Mutating a nanobody against a Flavobacteriaceae heat-shock protein

The target is a heat-shock protein from a Flavobacteriaceae bacterium, and the binder is a 125-residue nanobody.

Target sequence: MKSELKSKIAEAYTKEVLSSELFPKSVYAFCQKHNFQENEFYEGFSSLDAIKNYIWVAFHKNCKKVLKKNKSFSNYDSKEKFLAYLFSYFEVLTLNRSYVLYVLNAGHSLERLQNLKQLKDFRTHYLNFIKDILLSTENNSKLKEFNDKLFSEGTWIQFLVLLKFWIEDESLKFEKTDIAIEKSVQAVFDLLQSNPLEKWIDLGKFMVKEGFKL

Starting nanobody: QVQLVESGGGLVQAGGSLRLSCAASGRTFGVYGMGWFRQAPGKEREFVAAINLLIDRTYYADSVKGRFTISRDNAKNTVYLQMNSLKPEDTAVYYCAAGRYFTGSGKIYRENLYWGQGTQVTVSS

Predicted starting complex, target first:
């Protein structure tokens, strides 16, 4: 099956990158080493670099699969679904940390910026998933579509910030990243669910009650 | 405010089993983690097990891994600790805790933690 073959190719790529700490030099050499047919490789991937794109999408799809098996997930509110997703995704990243660090940090600083291109297909899947779990399909005005797009793009920036935080996280079992996930989702979701003016008023009330005891 | 009530403690022979329960009530908004800690006489309270209620990810202290199992009911308001192959060293007061999130580091997550009153577990040799 083509999907199963793509998964086997991605697994072999990951193992080779980790064991050699080098990227495979050519499609021919990679296929020969791992007993793949080169013509079948090109049916699934245009290049070795395309495998990186696929792996990020595979992380996302695996995360969704695990969440769908959770009997309680369908009953979660939007914030709980987003939290569950981010916790699950970063667990998948942590299980693959050596690979993820290597492919994101390859090369010197300029080349590292270009490494973010491997996230392109995942970003598309991510934004679609965010729209599905956080955004209502009712009342499809142009204003709502604009606000939904803005919110979705904001969550992508949030993901990139969390990714950078997780890359640099030296805490045991990455507990600081888990805290950052919870705090960032709470903050962003509160902004989405309330009028910005109302949120300033809520902060002011809190500061009067608690902060002026400082 | 969250109220936690533990039950299921008692006296058991070494090698035996007990099942602790912790029922949560009150305002559980923002509570995404529940877990168990224990305190033996003259010792500091130590982490035993925790569960992330959103994804059912479980964490165990090394001293109980393979012997204890944390689980929860589908309503998210009761957490269980199945304790098998009990040893005299497991004798302690067991506390249920709840908060925004627990880590597997064995450290108490300090923000917004709620504690039960504890249930005594005594393992005789």
């Amino acid at each position: 099956m083509k999907s199963e073959l793509k998964s086997k190719i991605a697994e072999a790529y990951t193992k080779e990158v980790l064991s050699s700490e080098l990227f495979p030099k050519s499609v021919y050499a990679f296929c020969q080493k791992h007993n793949f047919q080169e013509n079948e490789f090109y049916e699934g991937f245009s290049s070795l670099d395309a495998i990186k794109n696929y792996i990020w999408v595979a992380f996302h799809k695996n995360c969704k699969k695990v969440l769908k098996k959770n009997k309680s997930f369908s009953n979660y509110d939007s914030k709980e679904k987003f939290l569950a997703y981010l916790f699950s995704y970063f667990e998948v990243l942590t299980l693959n940390r050596s690979y993820v660090l290597y492919v994101l940090n390859a090369g010197h600083s300029l080349e590292r910026l270009q490494n973010l291109k491997q996230l392109k297909d995942f970003r598309t899947h991510y934004l679609n998933f965010i729209k599905d779990i956080l955004l209502s399909t009712e009342n499809n005005s142009k204003l709502k579509e604009f606000n939904d797009k803005l919110f979705s793009e904001g969550t992508w920036i949030q993901f990139l910030v969390l990714l950078k935080f997780w890359i640099e996280d030296e805490s045991l079992k990455f507990e600081k990243t888990d805290i950052a996930i919870e705090k960032s989702v709470q903050a962003v979701f509160d902004l989405l669910q309330s009028n910005p003016l109302e949120k300033w008023i809520d902060l002011g009330k809190f500061m009067v009650k608690e902060g002026f005891k400082l | 405010q969250v109220q936690l009530v533990e039950s299921g403690g008692g006296l058991v022979q070494a090698g035996g089993s007990l099942r602790l329960s912790c029922a949560a009530s009150g305002r559980t908004f923002g509570v995404y983690g529940m877990g168990w800690f224990r305190q033996a006489p003259g010792k500091e309270r130590e982490f035993v097990a925790a569960i992330n209620l959103l994804i059912d990810r479980t964490y165990y202290a090394d001293s109980v891994k393979g012997r204890f199992t944390i689980s929860r009911d589908n309503a998210k308001n009761t957490v269980y600790l199945q304790m098998n192959s009990l040893k005299p060293e497991d004798t302690a007061v067991y506390y249920c805790a709840a908060g925004r999130y627990f880590t597997g580091s064995g450290k108490i997550y300090r923000e917004n933690l709620y504690w039960g009153q504890g249930t005594q577990v005594t393992v005789s040799s």

The starting design holds on mainly through CDR2 and CDR3. In CDR2, L54 and I55 sit on a largely hydrophobic patch around target L83, A84 and F87, while R57 forms salt bridges with target E91 and D178. In CDR3, R100 pairs with target E182, T103 and S105 hydrogen-bond to target E175, and Y109 rests on target I179. From CDR1, Y32 leans on target L83.

Residues are numbered sequentially along each chain, not by an antibody scheme. All structures and outcomes here are computed predictions, untested by experiment. Each candidate mutates the running best nanobody, initially the starting design, and is compared with it.

1. R57→Y is predicted to impair binding severely. Arginine forms salt bridges with target E91 and D178, whereas the tyrosine variant has no reliable pose. A neutral ring probably cannot replace a positive charge between two carboxylates.

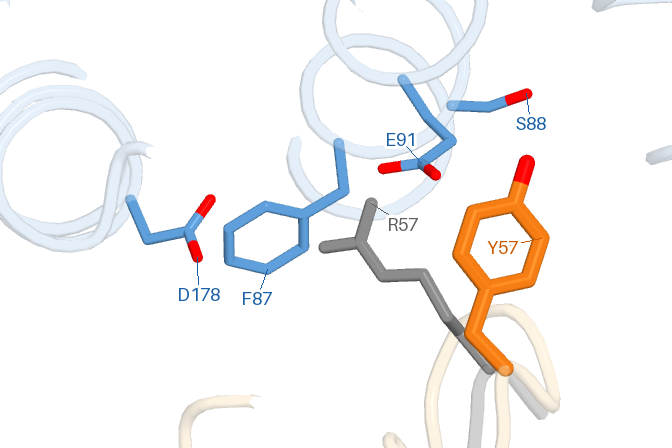
R57→Y near target F87, E91 and D178, with the old side chain in gray, the new one in orange and target residues in blue. Each close-up shows one of several predicted models, with close polar atoms joined by dashes; the text follows the consensus of the predictions, so the two can differ.

2. With I55→L + S105→G, computed binding falls sharply. Beforehand, I55 lies against target A84 and F87, and S105 hydrogen-bonds to target E175; afterwards, the nanobody cannot be placed with confidence. Altered branching may spoil the hydrophobic fit, or glycine may loosen CDR3, but the effects cannot be separated.

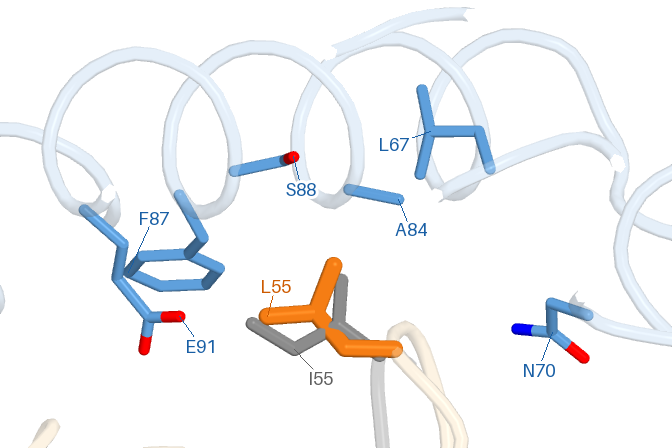
I55→L near target L67, A84 and F87.

3. Y32→R + Y101→R also sends computed binding far down. Y32 had covered target L83 and Y101 had grazed target F87, and no dependable pose remains. Charged groups plausibly suit these hydrophobic neighbours poorly, though either mutation could be responsible.

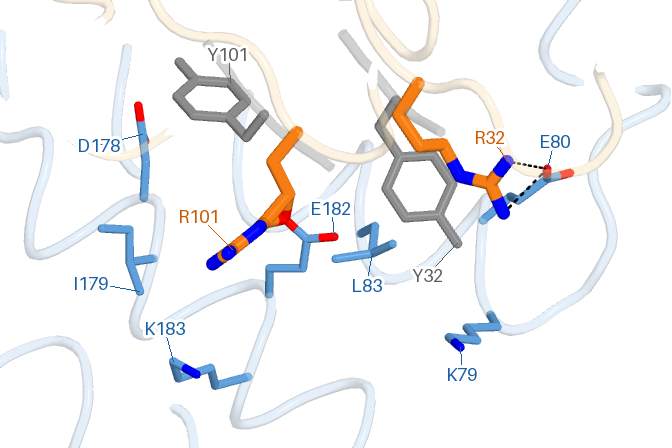
Y32→R + Y101→R with target E80, L83, D178 and E182.

4. L54→P is predicted to weaken binding greatly. Leucine nestles among target Y76, E80, L83, A84 and F87, and makes backbone hydrogen bonds to target N70 and Y76. The variant's contacts are uncertain, but proline is shorter and lacks a backbone NH, so it could disturb both kinds of interaction.

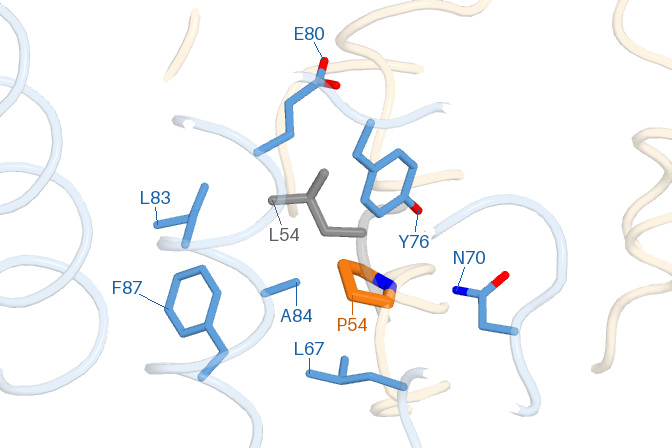
L54→P among target N70, Y76, L83 and F87.

5. Y101→K lowers computed binding. The tyrosine only brushes target F87, and the lysine variant has no trustworthy placement, so the contacts do not explain the loss. The starting design remains the running best.

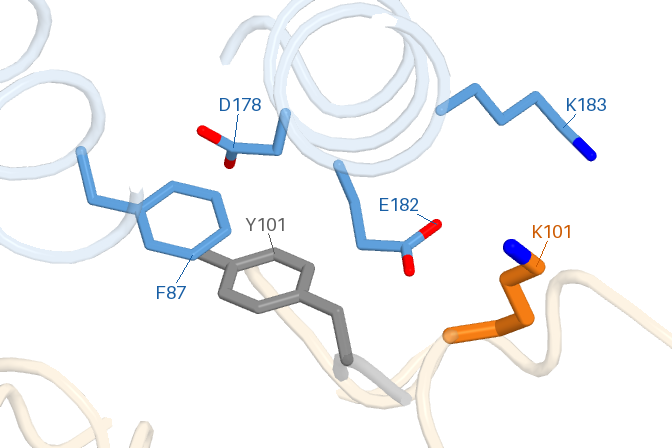
Y101→K laid onto the earlier design's pose, near target F87, D178 and E182.

6. T103→K + S105→D is predicted to improve binding. Both old side chains hydrogen-bonded to target E175. Now K103 forms salt bridges with target E91 and D178, lies along target K173 and hydrogen-bonds to its backbone, while D105 has no lasting contact. Elsewhere, binder Y59 gains packing and a hydrogen bond with target E91, and binder I108 meets target K176. A long cation reaching the acidic cluster is a plausible cause, although neither mutation is tried alone. Both are carried forward.

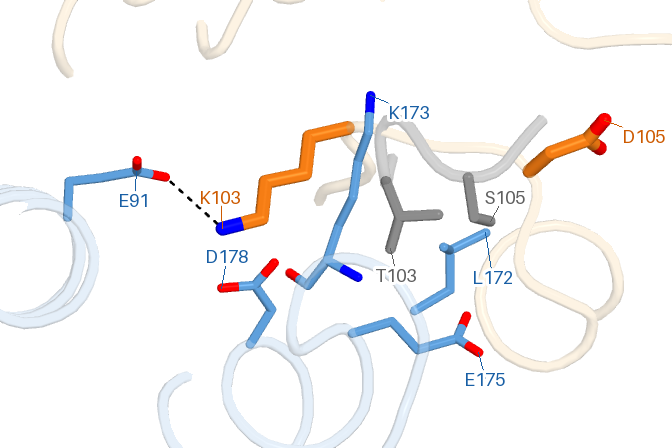
T103→K + S105→D with target E91, K173, E175 and D178.

7. L54→I brings a steep drop in computed binding. Leucine's seat between target Y76 and F87 gives way to an unresolved pose. Isoleucine has the same size but branches nearer the backbone, which suggests that this site reads shape as well as hydrophobicity.

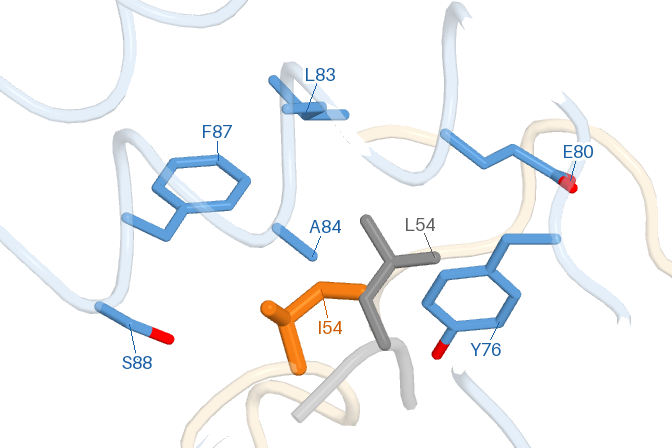
L54→I among target Y76, L83, A84 and F87.

8. Y59→P is predicted to impair binding heavily. The tyrosine lay against target E91 and hydrogen-bonded to it; with proline, no convincing complex emerges. Proline may distort the strand that supports the CDR2 loop.

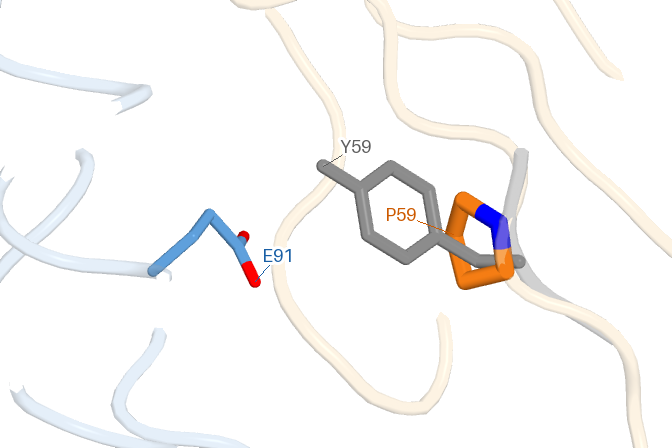
Y59→P laid onto the earlier design's pose, beside target E91.

9. With Y59→H, computed binding goes up. Histidine gives up the hydrogen bond and only skims target E91 and K173. Meanwhile, binder G104 and G106 gain backbone hydrogen bonds to target E175, and binder Y109 loses contact with target D178. The smaller ring perhaps lets CDR3 settle better while preserving the strand. This candidate becomes the running best.

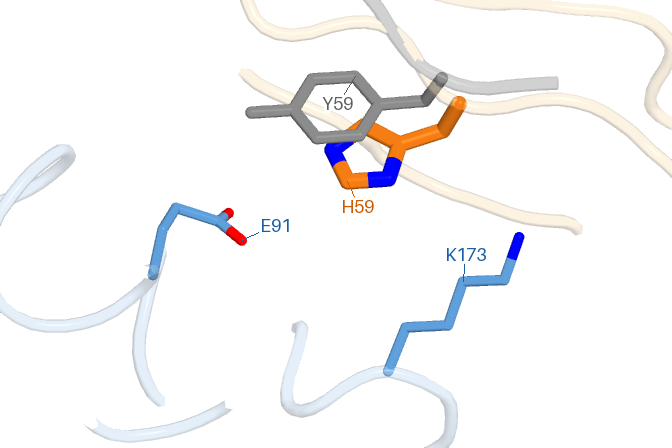
Y59→H beside target E91 and K173.

10. Y32→T + I55→Y causes a large fall in predicted binding. Y32 had rested on target L83, and I55 on target A84 and F87, but the variant finds no clear position. Threonine may be too short, or tyrosine too bulky; the pair does not reveal which.

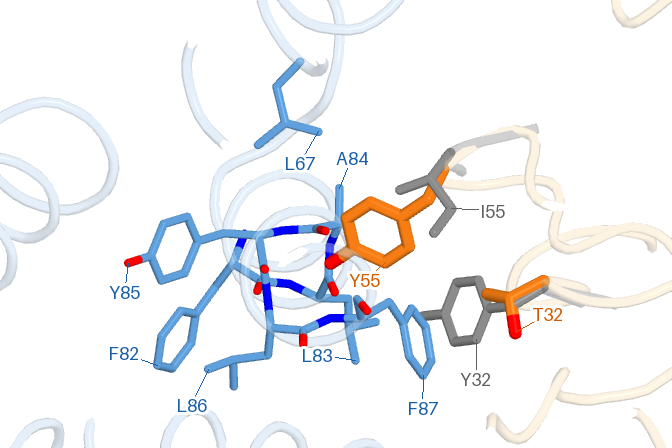
Y32→T + I55→Y laid onto the earlier design's pose, near target L83, A84 and F87.

11. L54→I, now in a nanobody carrying H59, again cuts computed binding drastically. Leucine's contacts around target Y76 and F87 are the same as before, and isoleucine again yields no reliable pose. The apparent shape requirement persists.

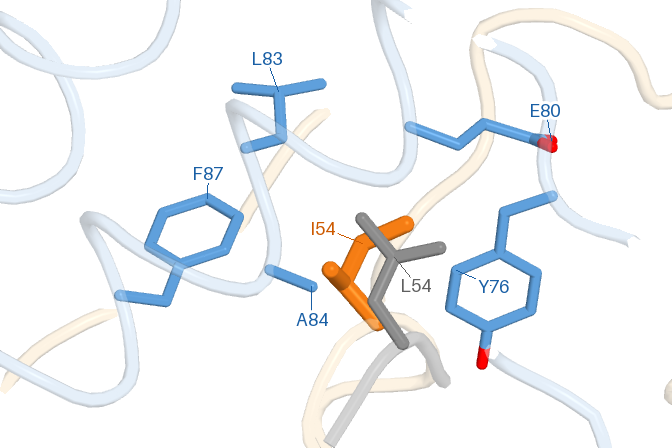
L54→I laid onto the earlier design's pose, among target Y76, E80, L83 and F87.

12. Y101→K, retried on the present running best, is predicted to impair binding greatly. By now Y101 lies against target F87 and D178, hydrogen-bonds to target E91 and makes a backbone hydrogen bond with target E182. The lysine variant cannot be placed securely. Having more to lose probably explains the larger penalty than in candidate 5: a residue's role can change as its neighbours mutate.

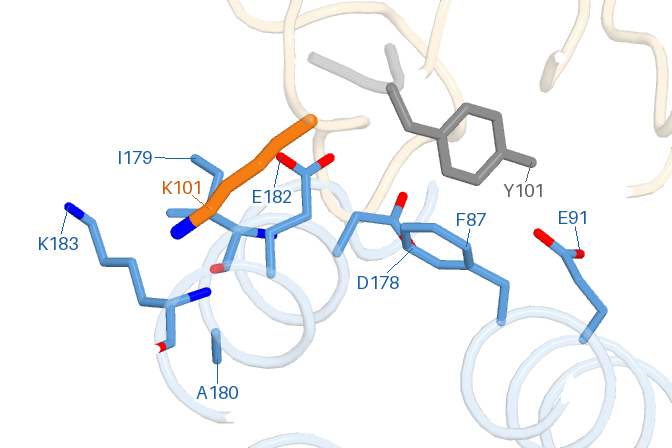
Y101→K laid onto the earlier design's pose, near target F87, E91, D178 and E182.

13. After N52→P + Y109→R, computed binding goes far down. N52 had lightly touched target F87 and Y109 had leaned on target E175; the new contacts are undetermined. Proline might bend CDR2, or arginine might sit badly near target K176, but neither effect is isolated.

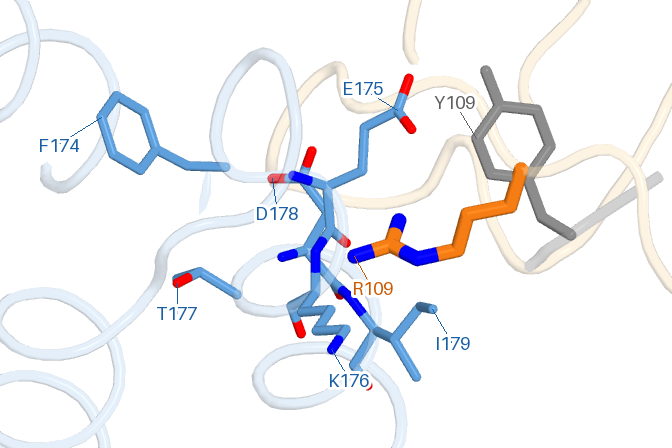
Y109→R laid onto the earlier design's pose, near target E175, K176 and I179.

14. L54→F is predicted to reduce binding markedly. Leucine's close fit against target Y76, L83 and F87 is replaced by no credible pose. The ring is probably too large, consistent with a site that also disfavours proline and isoleucine on shape.

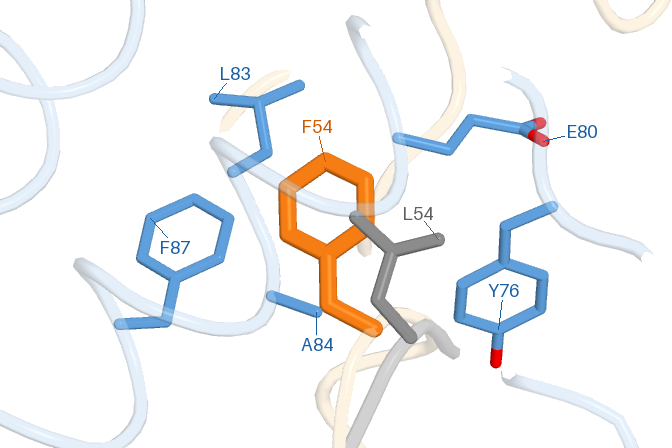
L54→F laid onto the earlier design's pose, among target Y76, L83, A84 and F87.

15. Y109→G raises computed binding. The tyrosine rested on target E175, whereas glycine makes no persistent contact. Binder K103 now lies against E175, and binder G106 loses its backbone hydrogen bond to that target residue. Removing the ring may give CDR3 room to adjust, though the contacts do not clearly explain the gain. The mutation is kept.

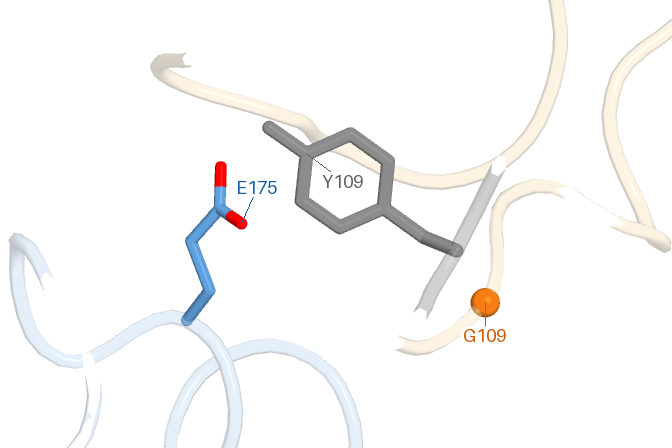
Y109→G beside target E175.

The overall best design carries Y59→H + T103→K + S105→D + Y109→G. It is predicted to bind far better than the starting design, with a confidently modelled interface.

Final nanobody: QVQLVESGGGLVQAGGSLRLSCAASGRTFGVYGMGWFRQAPGKEREFVAAINLLIDRTHYADSVKGRFTISRDNAKNTVYLQMNSLKPEDTAVYYCAAGRYFKGDGKIGRENLYWGQGTQVTVSS

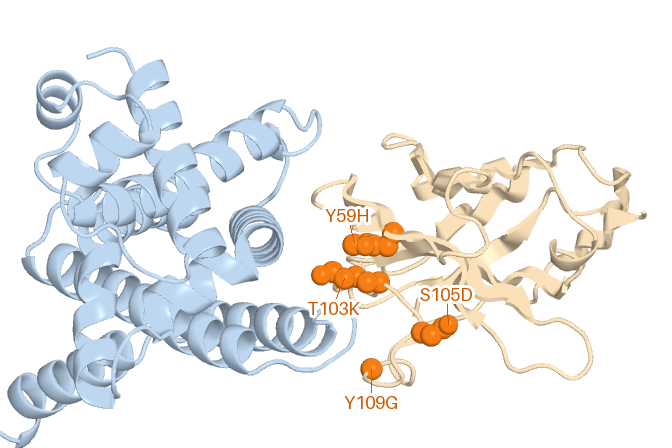
The whole final complex, with the target in pale blue, the binder in pale orange and side chains that differ from the start as orange spheres.

For this target, the predictions favour a closely fitted hydrophobic anchor beside positive charges. The anchor is binder L54 and I55 on the patch around target A84 and F87, with binder Y32 covering target L83. Long cationic side chains serve the acidic surface: in the final design, binder R57, R100 and K103 pair with target E91, E175 and D178, respectively. Binder position 101 favours tyrosine over lysine, spanning target F87 and the nearby acids. The backbone of binder G104 also holds target E175, and binder I108 adds nonpolar contact with target K176 and I179.

At binder positions 59 and 109, the predictions prefer histidine and glycine, respectively, to tyrosine, despite less direct contact. They argue against reshaping L54, exchanging R57 for a neutral ring, or putting proline into CDR2. Mutations at binder Y32 and I55 also call for caution, although their predicted losses come only from paired changes.